# Antibody variants against a DUF1840 domain-containing protein

The target is a DUF1840 domain-containing protein: MITFKSKAAQDLDVLKDFAVYVLGLVGKQLGERGVITSDELDGAIAKLEDAVSQAKQARAEHAGHFHEDEPDHAHHEVPPSLAQRVAPFLTMLREAKAQNADIHWGF

The starting antibody Fv, with heavy (HC) and light (LC) chains each numbered sequentially: VH: EVQLVQSGAEVKKPGSSVKVSCKASGYTFGSSVTSWVRQAPGQGLEWMGEILPDLEKTYYAQKFQGRVTITADESTSTAYMELSSLRSEDTAVYYCARLKLYDNYFDYWGQGTLVTVSS VL: NFMLTQPHSVSESPGKTVTISCTRSSGSDGSYAVQWYQQRPGSAPTTVIYRNTNRPSGVPDRFSGSIDSSSNSASLTISGLKTEDEADYYCQSYDNSLFTGVFGGGTKLTVL

A model of the two together, with the target as the first chain:
């Protein structure tokens, strides 16, 4: 369990594997104790938004191929979109940006 | 330019307390970790504790638990270390240092404050 | 709640290579990253290695760090020794379970 902390946001608890994944998307490694500084937040937001946009485009192309067999959608557990999985972290980045605050973990 | 400027040298009697200040400039103090490290004459470095003001997190070495209090004033960008019940063994140079997060090393140090405990 | 053990002193001639060891005591259950500090007389310490192997900007590449996880130890290696390298060297790490820093006892390097 990794807890992201900021004076500008509520704590965000995530599984370690997800922390590694989402930090990787924004160009950070987990480390024992780490930070996304206020100066890095715009870049992190942009990288995360770009990843979400690319995943949405890929999903739309796949959905077009699925249209021939509607019952398959009704019988399968639909995995959460990348947008859904990262939404809490993206919200935290935006809240921290609004207050020029850092995001820390390992504290 | 990053700087850490500490208060001046002090002479104290056994049983009293000392409070050393460390004024930071050139960076965002509240989101940075300030650590305290001391060095007795002719001896090695000894980690005492640290503070992250924005999260109100303070950590102390077990040896000093109960005698050391580390605080910060974000409005003046100043960290403080107070050591109580002073003994002659507490005679040392006391340093503050900024911990560079993620990289996990002290990238800037104060000039040091000599505290002499003698009767 | 671990200790870091260093040799008390090492010496070597200019132009040669020296290695300073740092061994973590048994009984702790966490990973650690090791930092190395140089301290010349009358000065505050400066960092020469962080997170086991990395050099801060401005530190010459003749300073290198390594770890041996199987022996729970780290090493600072200084090649091409210069007289200006004569100093005290400290390893340092954090106990991530207690959120506390730990310094080794220090090693005096003499360059003869």
């Amino acid at each position: 369990m990794i807890t992201f902390k900021s004076k500008a946001a509520q704590d965000l608890d995530v599984l370690k594997d997800f922390a590694v994944y989402v930090l990787g998307l924004v160009g950070k490694q987990l480390g024992e104790r780490g930070v996304i500084t206020s100066d890095e937040l715009d870049g992190a937001i942009a990288k995360l938004e770009d990843a979400v946009s690319q995943a949405k485009q890929a999903r739309a192309e796949h959905a077009g191929h699925f249209h021939e067999d509607e019952p398959d959608h009704a019988h399968h557990e639909v995995p959460p979109s990348l947008a859904q999985r990262v939404a809490p972290f993206l919200t935290m980045l935006r809240e921290a940006k609004a207050q020029n605050a850092d995001i820390h973990w390992g504290f | 330019e990053v700087q850490l400027v500490q208060s001046g040298a002090e002479v104290k009697k056994p049983g009293s307390s000392v409070k050393v200040s460390c004024k930071a400039s050139g960076y965002t103090f509240g989101s940075s970790v300030t650590s305290w490290v001391r060095q007795a004459p002719g001896q090695g470095l000894e980690w005492m504790g640290e503070i992250l003001p924005d999260l109100e997190k303070t950590y102390y070495a077990q040896k000093f638990q109960g005698r050391v209090t580390i605080t910060a004033d974000e409005s003046t960008s100043t960290a403080y270390m107070e050591l109580s019940s002073l003994r002659s063994e507490d005679t040392a140079v006391y340093y503050c240092a900024r911990l560079k997060l993620y990289d996990n090393y002290f990238d800037y140090w104060g000039q040091g404050t000599l505290v002499t405990v003698s009767s | 709640n671990f200790m870091l053990t260093q040799p008390h002193s090492v010496s070597e001639s200019p132009g040669k290579t020296v290695t300073i060891s740092c061994t973590r005591s048994s009984g702790s259950d966490g990973s650690y990253a090791v930092q190395w500090y140089q301290q010349r007389p009358g000065s505050a310490p400066t960092t020469v290695i962080y997170r086991n192997t990395n050099r801060p900007s401005g530190v010459p590449d003749r300073f290198s760090g390594s770890i041996d996880s199987s022996s729970n130890s780290a090493s600072l290696t200084i090649s091409g020794l210069k007289t200006e390298d004569e100093a005290d060297y400290y390893c340092q790490s954090y106990d991530n379970s207690l959120f506390t820093g730990v310094f080794g006892g220090g090693t005096k390097l003499t360059v003869l």

All structures and binding changes here are computed predictions, not measurements.

## HC His52, Phe57 and Trp101

Q: How would histidine in place of HC Leu52, phenylalanine in place of HC Lys57 and tryptophan in place of HC Leu101 change engagement with the target?

A: Predicted engagement weakens sharply. In the starting design, both leucines rest against target Phe107, with Leu52 also meeting target His104 and Leu101 target Val35. HC Lys57 sits near the similarly charged target Lys5. The variant cannot be placed reliably, so crowding by the new rings is only a guess.

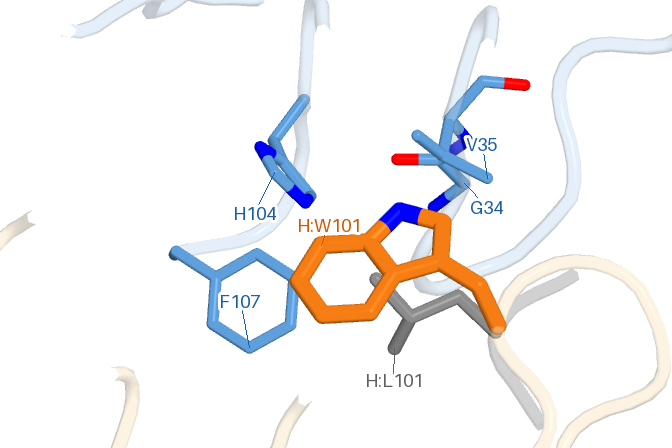
Tryptophan in place of HC Leu101, overlaid on the earlier pose near target Val35 and Phe107, with the old side chain gray, the new orange and the target blue. Only one of the repeated predictions is pictured each time, with dashes for its possible hydrogen bonds; the discussion ignores those that don't recur across predictions.

## HC Val52 and Arg99, LC Ile99

Q: With valine in place of HC Leu52, arginine in place of HC Leu99 and isoleucine in place of LC Phe99, does the binder become less sticky?

A: Yes, far less sticky in the prediction, with no dependable pose. HC Leu99 grazes target Arg33, so arginine there may be repelled. The two smaller side chains may also fit less snugly around target Phe107.

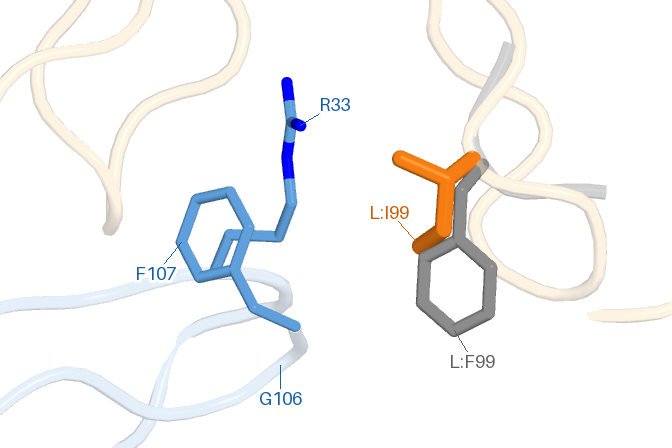
Isoleucine in place of LC Phe99, overlaid on the earlier pose near target Gly106 and Phe107.

## HC Arg30

Q: Arginine in place of HC Gly30: good idea or bad idea for binding?

A: Good idea: predicted affinity rises greatly, and this becomes the running best. Glycine makes no lasting contact, whereas arginine forms a salt bridge with target Asp102 and hydrogen bonds to target Ser38 and the target Asn100 backbone. These gains plausibly outweigh its closeness to positive target Lys7 and a lost backbone bond between HC Ser31 and target His104.

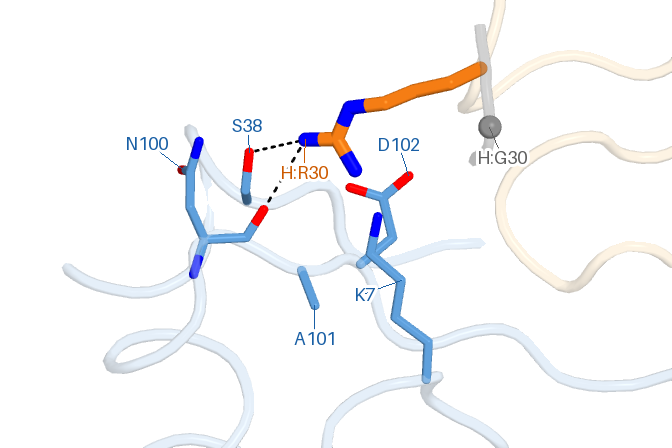
Arginine in place of HC Gly30, with target Lys7, Ser38, Asn100 and Asp102.

## LC Glu96 and Lys99

Q: How would glutamate in place of LC Asn96 and lysine in place of LC Phe99 change engagement?

A: Modelled engagement stays about the same, and neither mutation is kept. Glutamate brings a like charge near target Glu32. Lysine trades phenylalanine's packing against target Gly106 and Phe107 for a hydrogen bond to that glycine's backbone, perhaps an even exchange.

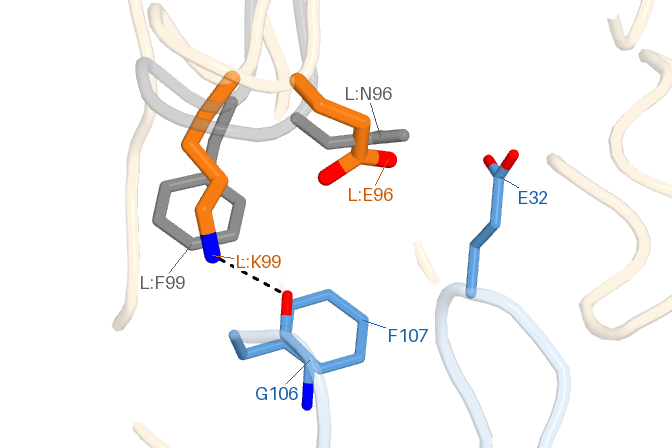
Glutamate in place of LC Asn96 and lysine in place of LC Phe99, with target Glu32, Gly106 and Phe107.

## HC Asn102, LC Asn32

Q: With asparagine in place of both HC Tyr102 and LC Tyr32, does the binder become less sticky?

A: No, it is predicted to be stickier and becomes the running best. HC Asn102 gives up the ring's packing against target Gly34 and Trp105 but keeps hydrogen bonds to the backbones of target Arg33 and Val35. HC Asn104 settles against that arginine, and LC Asn32 just brushes target Glu32. Less bulk may let the loops seat better, though neither mutation can be credited alone.

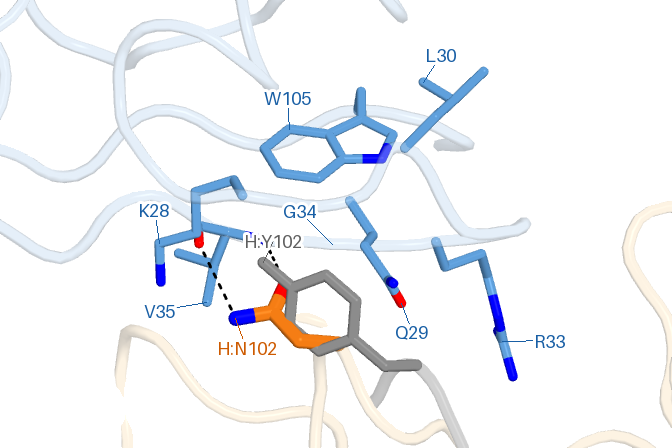
Asparagine in place of HC Tyr102, with target Arg33, Gly34, Val35 and Trp105.

## HC Glu52, Met99 and Ile101

Q: Glutamate in place of HC Leu52, methionine in place of HC Leu99 and isoleucine in place of HC Leu101: good idea or bad?

A: Bad idea; predicted binding drops. Methionine and isoleucine largely preserve the old contacts. Glutamate still lies against target His104 and Phe107, even hydrogen bonding to the histidine, but stripping water from a charge beside these rings may cost more than that bond repays.

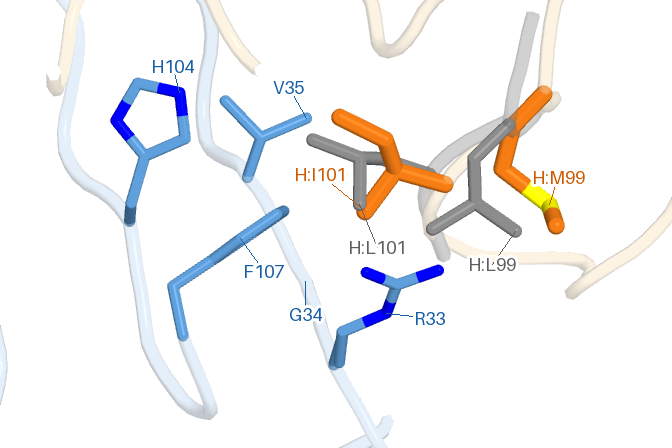
Isoleucine in place of HC Leu101 and methionine in place of HC Leu99, with target Arg33, Val35 and Phe107.

## LC Gly94 and His96

Q: How would glycine in place of LC Tyr94 and histidine in place of LC Asn96 change engagement?

A: Computed engagement weakens. Tyrosine both packs against and hydrogen bonds to target Arg33, and glycine does neither. HC Asn104 loses contacts with that arginine too. Histidine, like asparagine, only skims target Glu32, so the missing tyrosine is the likelier cause.

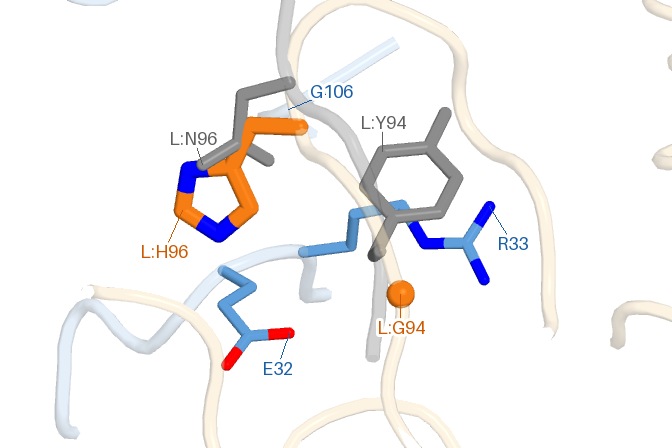
Glycine in place of LC Tyr94 and histidine in place of LC Asn96, with target Glu32 and Arg33.

## HC Ile33 and Trp54

Q: With isoleucine in place of HC Val33 and tryptophan in place of HC Asp54, is the binder less sticky?

A: Yes, it is expected to be far less sticky. Valine sits against target Phe107, and aspartate forms a salt bridge with target Lys7. No trustworthy pose emerges, but the lost charge and added bulk are both plausible causes.

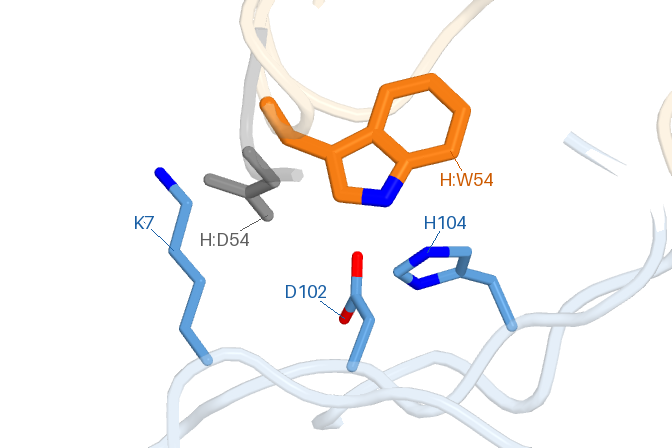
Tryptophan in place of HC Asp54, with target Lys7, Asp102 and His104.

## HC Val99, Asn101 and Ala102

Q: Valine in place of HC Leu99, asparagine in place of HC Leu101 and alanine in place of HC Asn102: good idea or bad?

A: Bad idea; modelled binding falls. Position 101 keeps target Val35 but loses target Arg33 and Phe107, while alanine gives up both hydrogen bonds to the target backbone. Contacts at position 99 hardly change. The loop seems to lose nonpolar and polar anchors together.

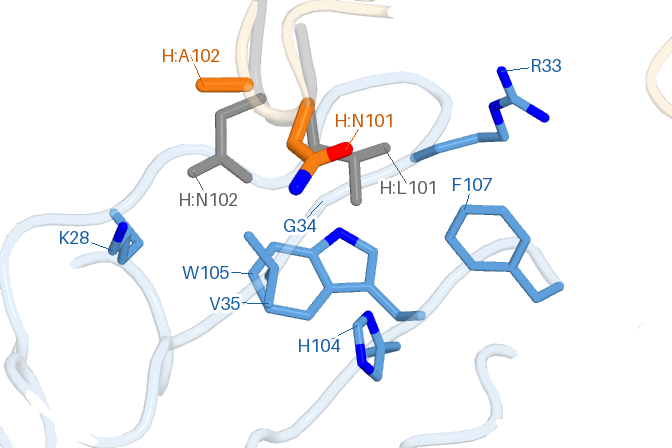
Asparagine in place of HC Leu101 and alanine in place of HC Asn102, with target Arg33, Val35 and Phe107.

## HC Lys54, LC Arg96

Q: How would lysine in place of HC Asp54 and arginine in place of LC Asn96 change engagement?

A: Predicted engagement weakens greatly, leaving the pose uncertain. Reversing the charge beside target Lys7 probably turns attraction into repulsion. LC Asn96 has only a glancing contact with target Glu32, although a bulky arginine there may add to the loss.

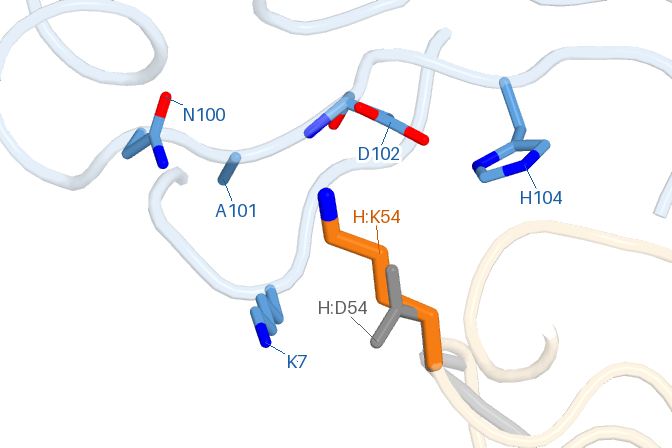
Lysine in place of HC Asp54, overlaid on the earlier pose near target Lys7 and Asp102.

## HC Leu54, LC Lys51 and Val99

Q: With leucine in place of HC Asp54, lysine in place of LC Arg51 and valine in place of LC Phe99, is the binder less sticky?

A: Yes, much less sticky, as modelled. Leucine leans on target Asp102 and leaves target Lys7 without its salt bridge, and valine no longer reaches target Phe107. LC position 51 still grazes target Gln29. HC Ser31 also loses its hydrogen bonds to target Asp102 and His104, suggesting that the disturbance spreads.

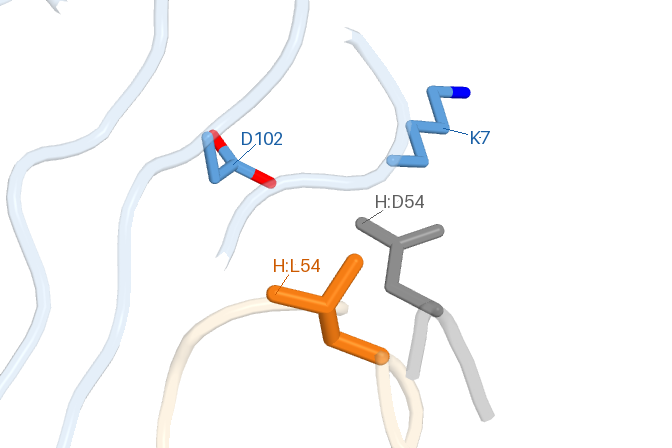
Leucine in place of HC Asp54, with target Lys7 and Asp102.

## HC Gly30 and Asp102, LC Asp31

Q: Glycine in place of HC Arg30, with aspartate in place of both HC Asn102 and LC Ser31: good idea or bad?

A: Bad idea; expected affinity drops. Glycine undoes an earlier favorable mutation. HC Asp102 gains a salt bridge to target Lys28, but loses the backbone hydrogen bonds and approaches negative target Glu40. Either change could be responsible, while LC position 31 stays in faint contact with target Glu32.

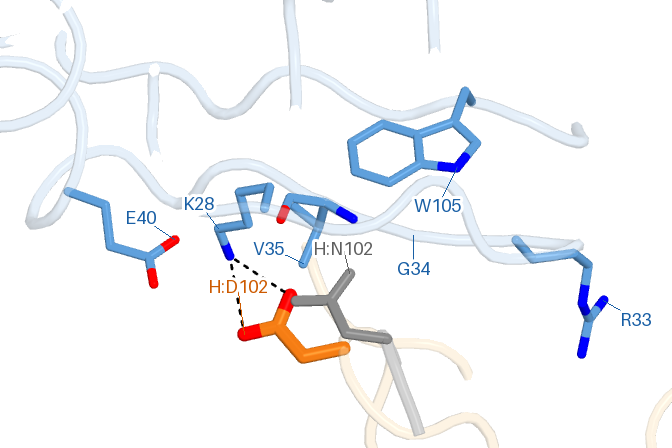
Aspartate in place of HC Asn102, with target Lys28, Val35 and Glu40.

## HC Phe52 and Leu102, LC Leu31

Q: How would phenylalanine in place of HC Leu52, with leucine in place of both HC Asn102 and LC Ser31, change engagement?

A: Computed engagement falls steeply, and no reliable pose remains. Leucine's side chain cannot reproduce asparagine's hydrogen bond to the target Val35 backbone, and phenylalanine may crowd target His104 and Phe107. LC Ser31 has little contact to lose.

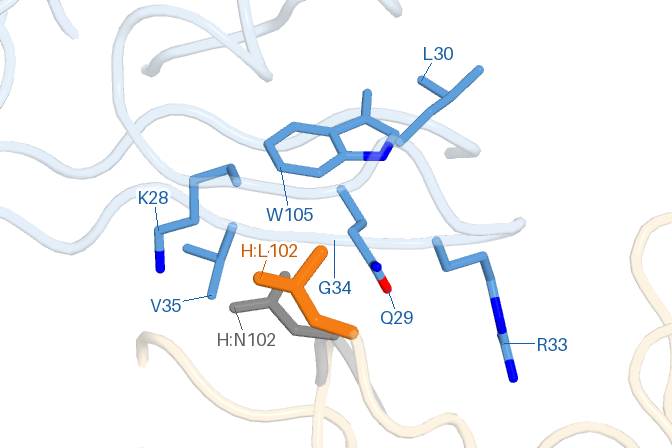
Leucine in place of HC Asn102, overlaid on the earlier pose near target Arg33, Gly34 and Val35.

## LC Glu96

Q: With only glutamate in place of LC Asn96, does the binder become less sticky?

A: No, it is predicted to be about equally sticky, so the running best stands. Glutamate presses against target Glu32, which asparagine only brushes. The added packing may offset the repulsion, or water may screen the charges.

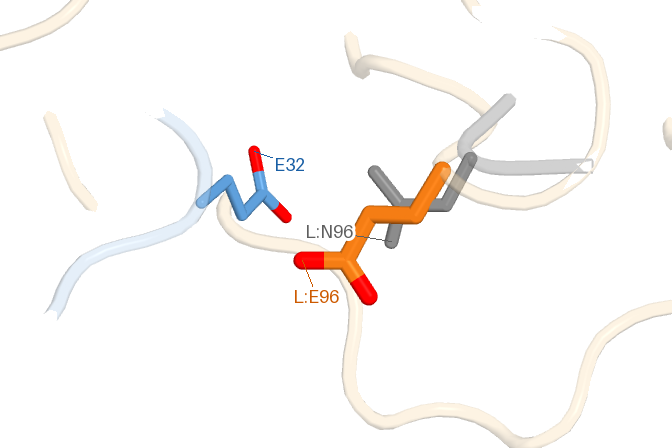
Glutamate in place of LC Asn96, with target Glu32.

## HC Ser52 and Trp54, LC Leu31

Q: Serine in place of HC Leu52, tryptophan in place of HC Asp54 and leucine in place of LC Ser31: good idea or bad?

A: Bad idea; predicted binding drops sharply. Serine surrenders most of the packing against target His104 and Phe107. Tryptophan covers those rings but abandons target Lys7, and HC Ser31 loses its hydrogen bonds. LC Leu31 finds no stable partner. New packing apparently cannot make up for these losses.

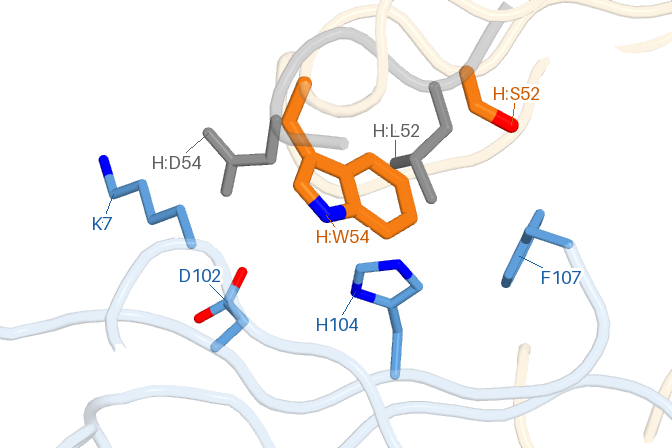
Tryptophan in place of HC Asp54 and serine in place of HC Leu52, with target Lys7, His104 and Phe107.

## HC Val101, LC Lys32 and Thr101

Q: How would valine in place of HC Leu101, lysine in place of LC Asn32 and threonine in place of LC Gly101 change engagement?

A: Predicted engagement strengthens, and all three join the running best. Valine retains target Val35 and Phe107 while exchanging target Arg33 for Gly34. Lysine and threonine only graze target Glu32 and Arg33, respectively. A neater fit or charge attraction may help, but the contacts do not clearly explain the gain.

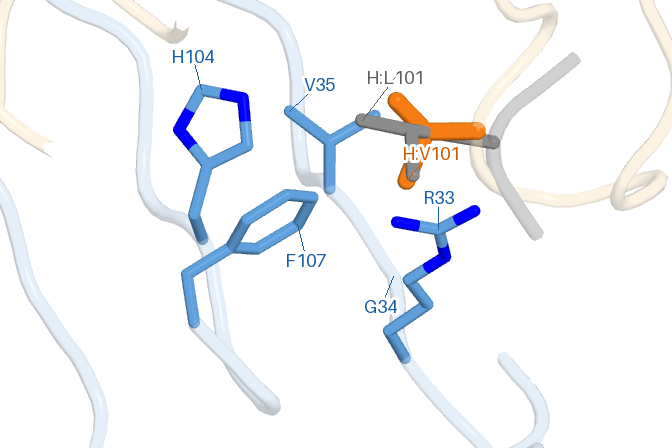
Valine in place of HC Leu101, with target Gly34, Val35 and Phe107.

## HC Leu102, LC Arg96

Q: With leucine in place of HC Asn102 and arginine in place of LC Asn96, is the binder less sticky?

A: Yes, far less sticky in the prediction. Leucine loses the hydrogen bond to the target Val35 backbone and makes only loose contacts, while arginine forms no salt bridge with nearby target Glu32. The lost bond plausibly matters, though neither mutation is tested alone.

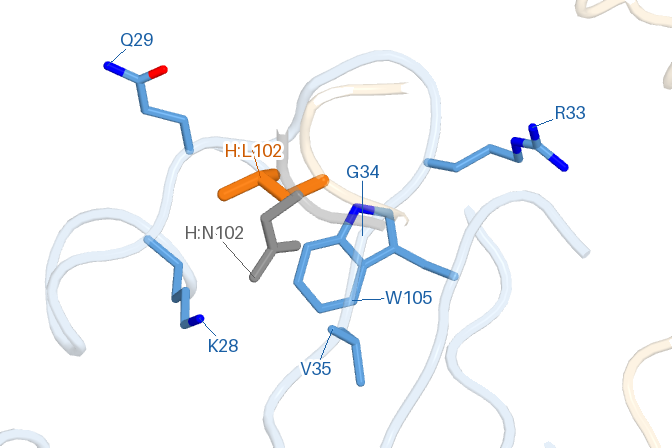
Leucine in place of HC Asn102, with target Gln29, Arg33, Gly34 and Val35.

## What this target wants from a binder

The overall best carries HC Arg30, Val101 and Asn102 with LC Lys32 and Thr101, and is predicted to bind far better than the start: VH: EVQLVQSGAEVKKPGSSVKVSCKASGYTFRSSVTSWVRQAPGQGLEWMGEILPDLEKTYYAQKFQGRVTITADESTSTAYMELSSLRSEDTAVYYCARLKVNDNYFDYWGQGTLVTVSS VL: NFMLTQPHSVSESPGKTVTISCTRSSGSDGSKAVQWYQQRPGSAPTTVIYRNTNRPSGVPDRFSGSIDSSSNSASLTISGLKTEDEADYYCQSYDNSLFTTVFGGGTKLTVL

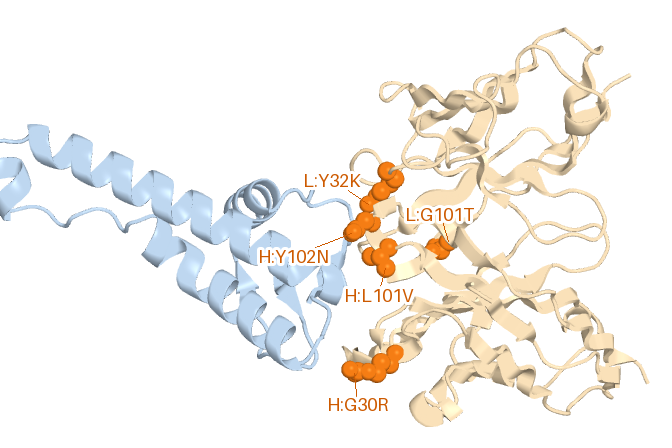
The final complex, with the target pale blue, the binder pale orange and side chains that differ from the start as orange spheres.

The predictions favor nonpolar packing around target Phe107, supplied by HC Val33, Leu52, Tyr59 and Val101 and by LC Phe99, which seems able to tolerate lysine. Around this patch they favor polar partners: HC Ser31 for target Asp102 and His104, acidic HC Asp54 beside target Lys7, and a small neutral hydrogen bonder at HC 102 for the target Val35 backbone. HC Glu50 and LC Tyr94 meet target Arg33 with an acid and a ring. Arginine at HC 30 is the only gain isolated to one mutation, although its salt bridge does not persist in the final model.

The predictions disfavor variants that remove HC Asp54 or LC Tyr94, change the size or polarity of HC Leu52, put a very bulky or polar residue at HC 101, or put leucine, alanine or aspartate at HC 102. All of these cautions come from combined mutations, so each position's share remains an inference.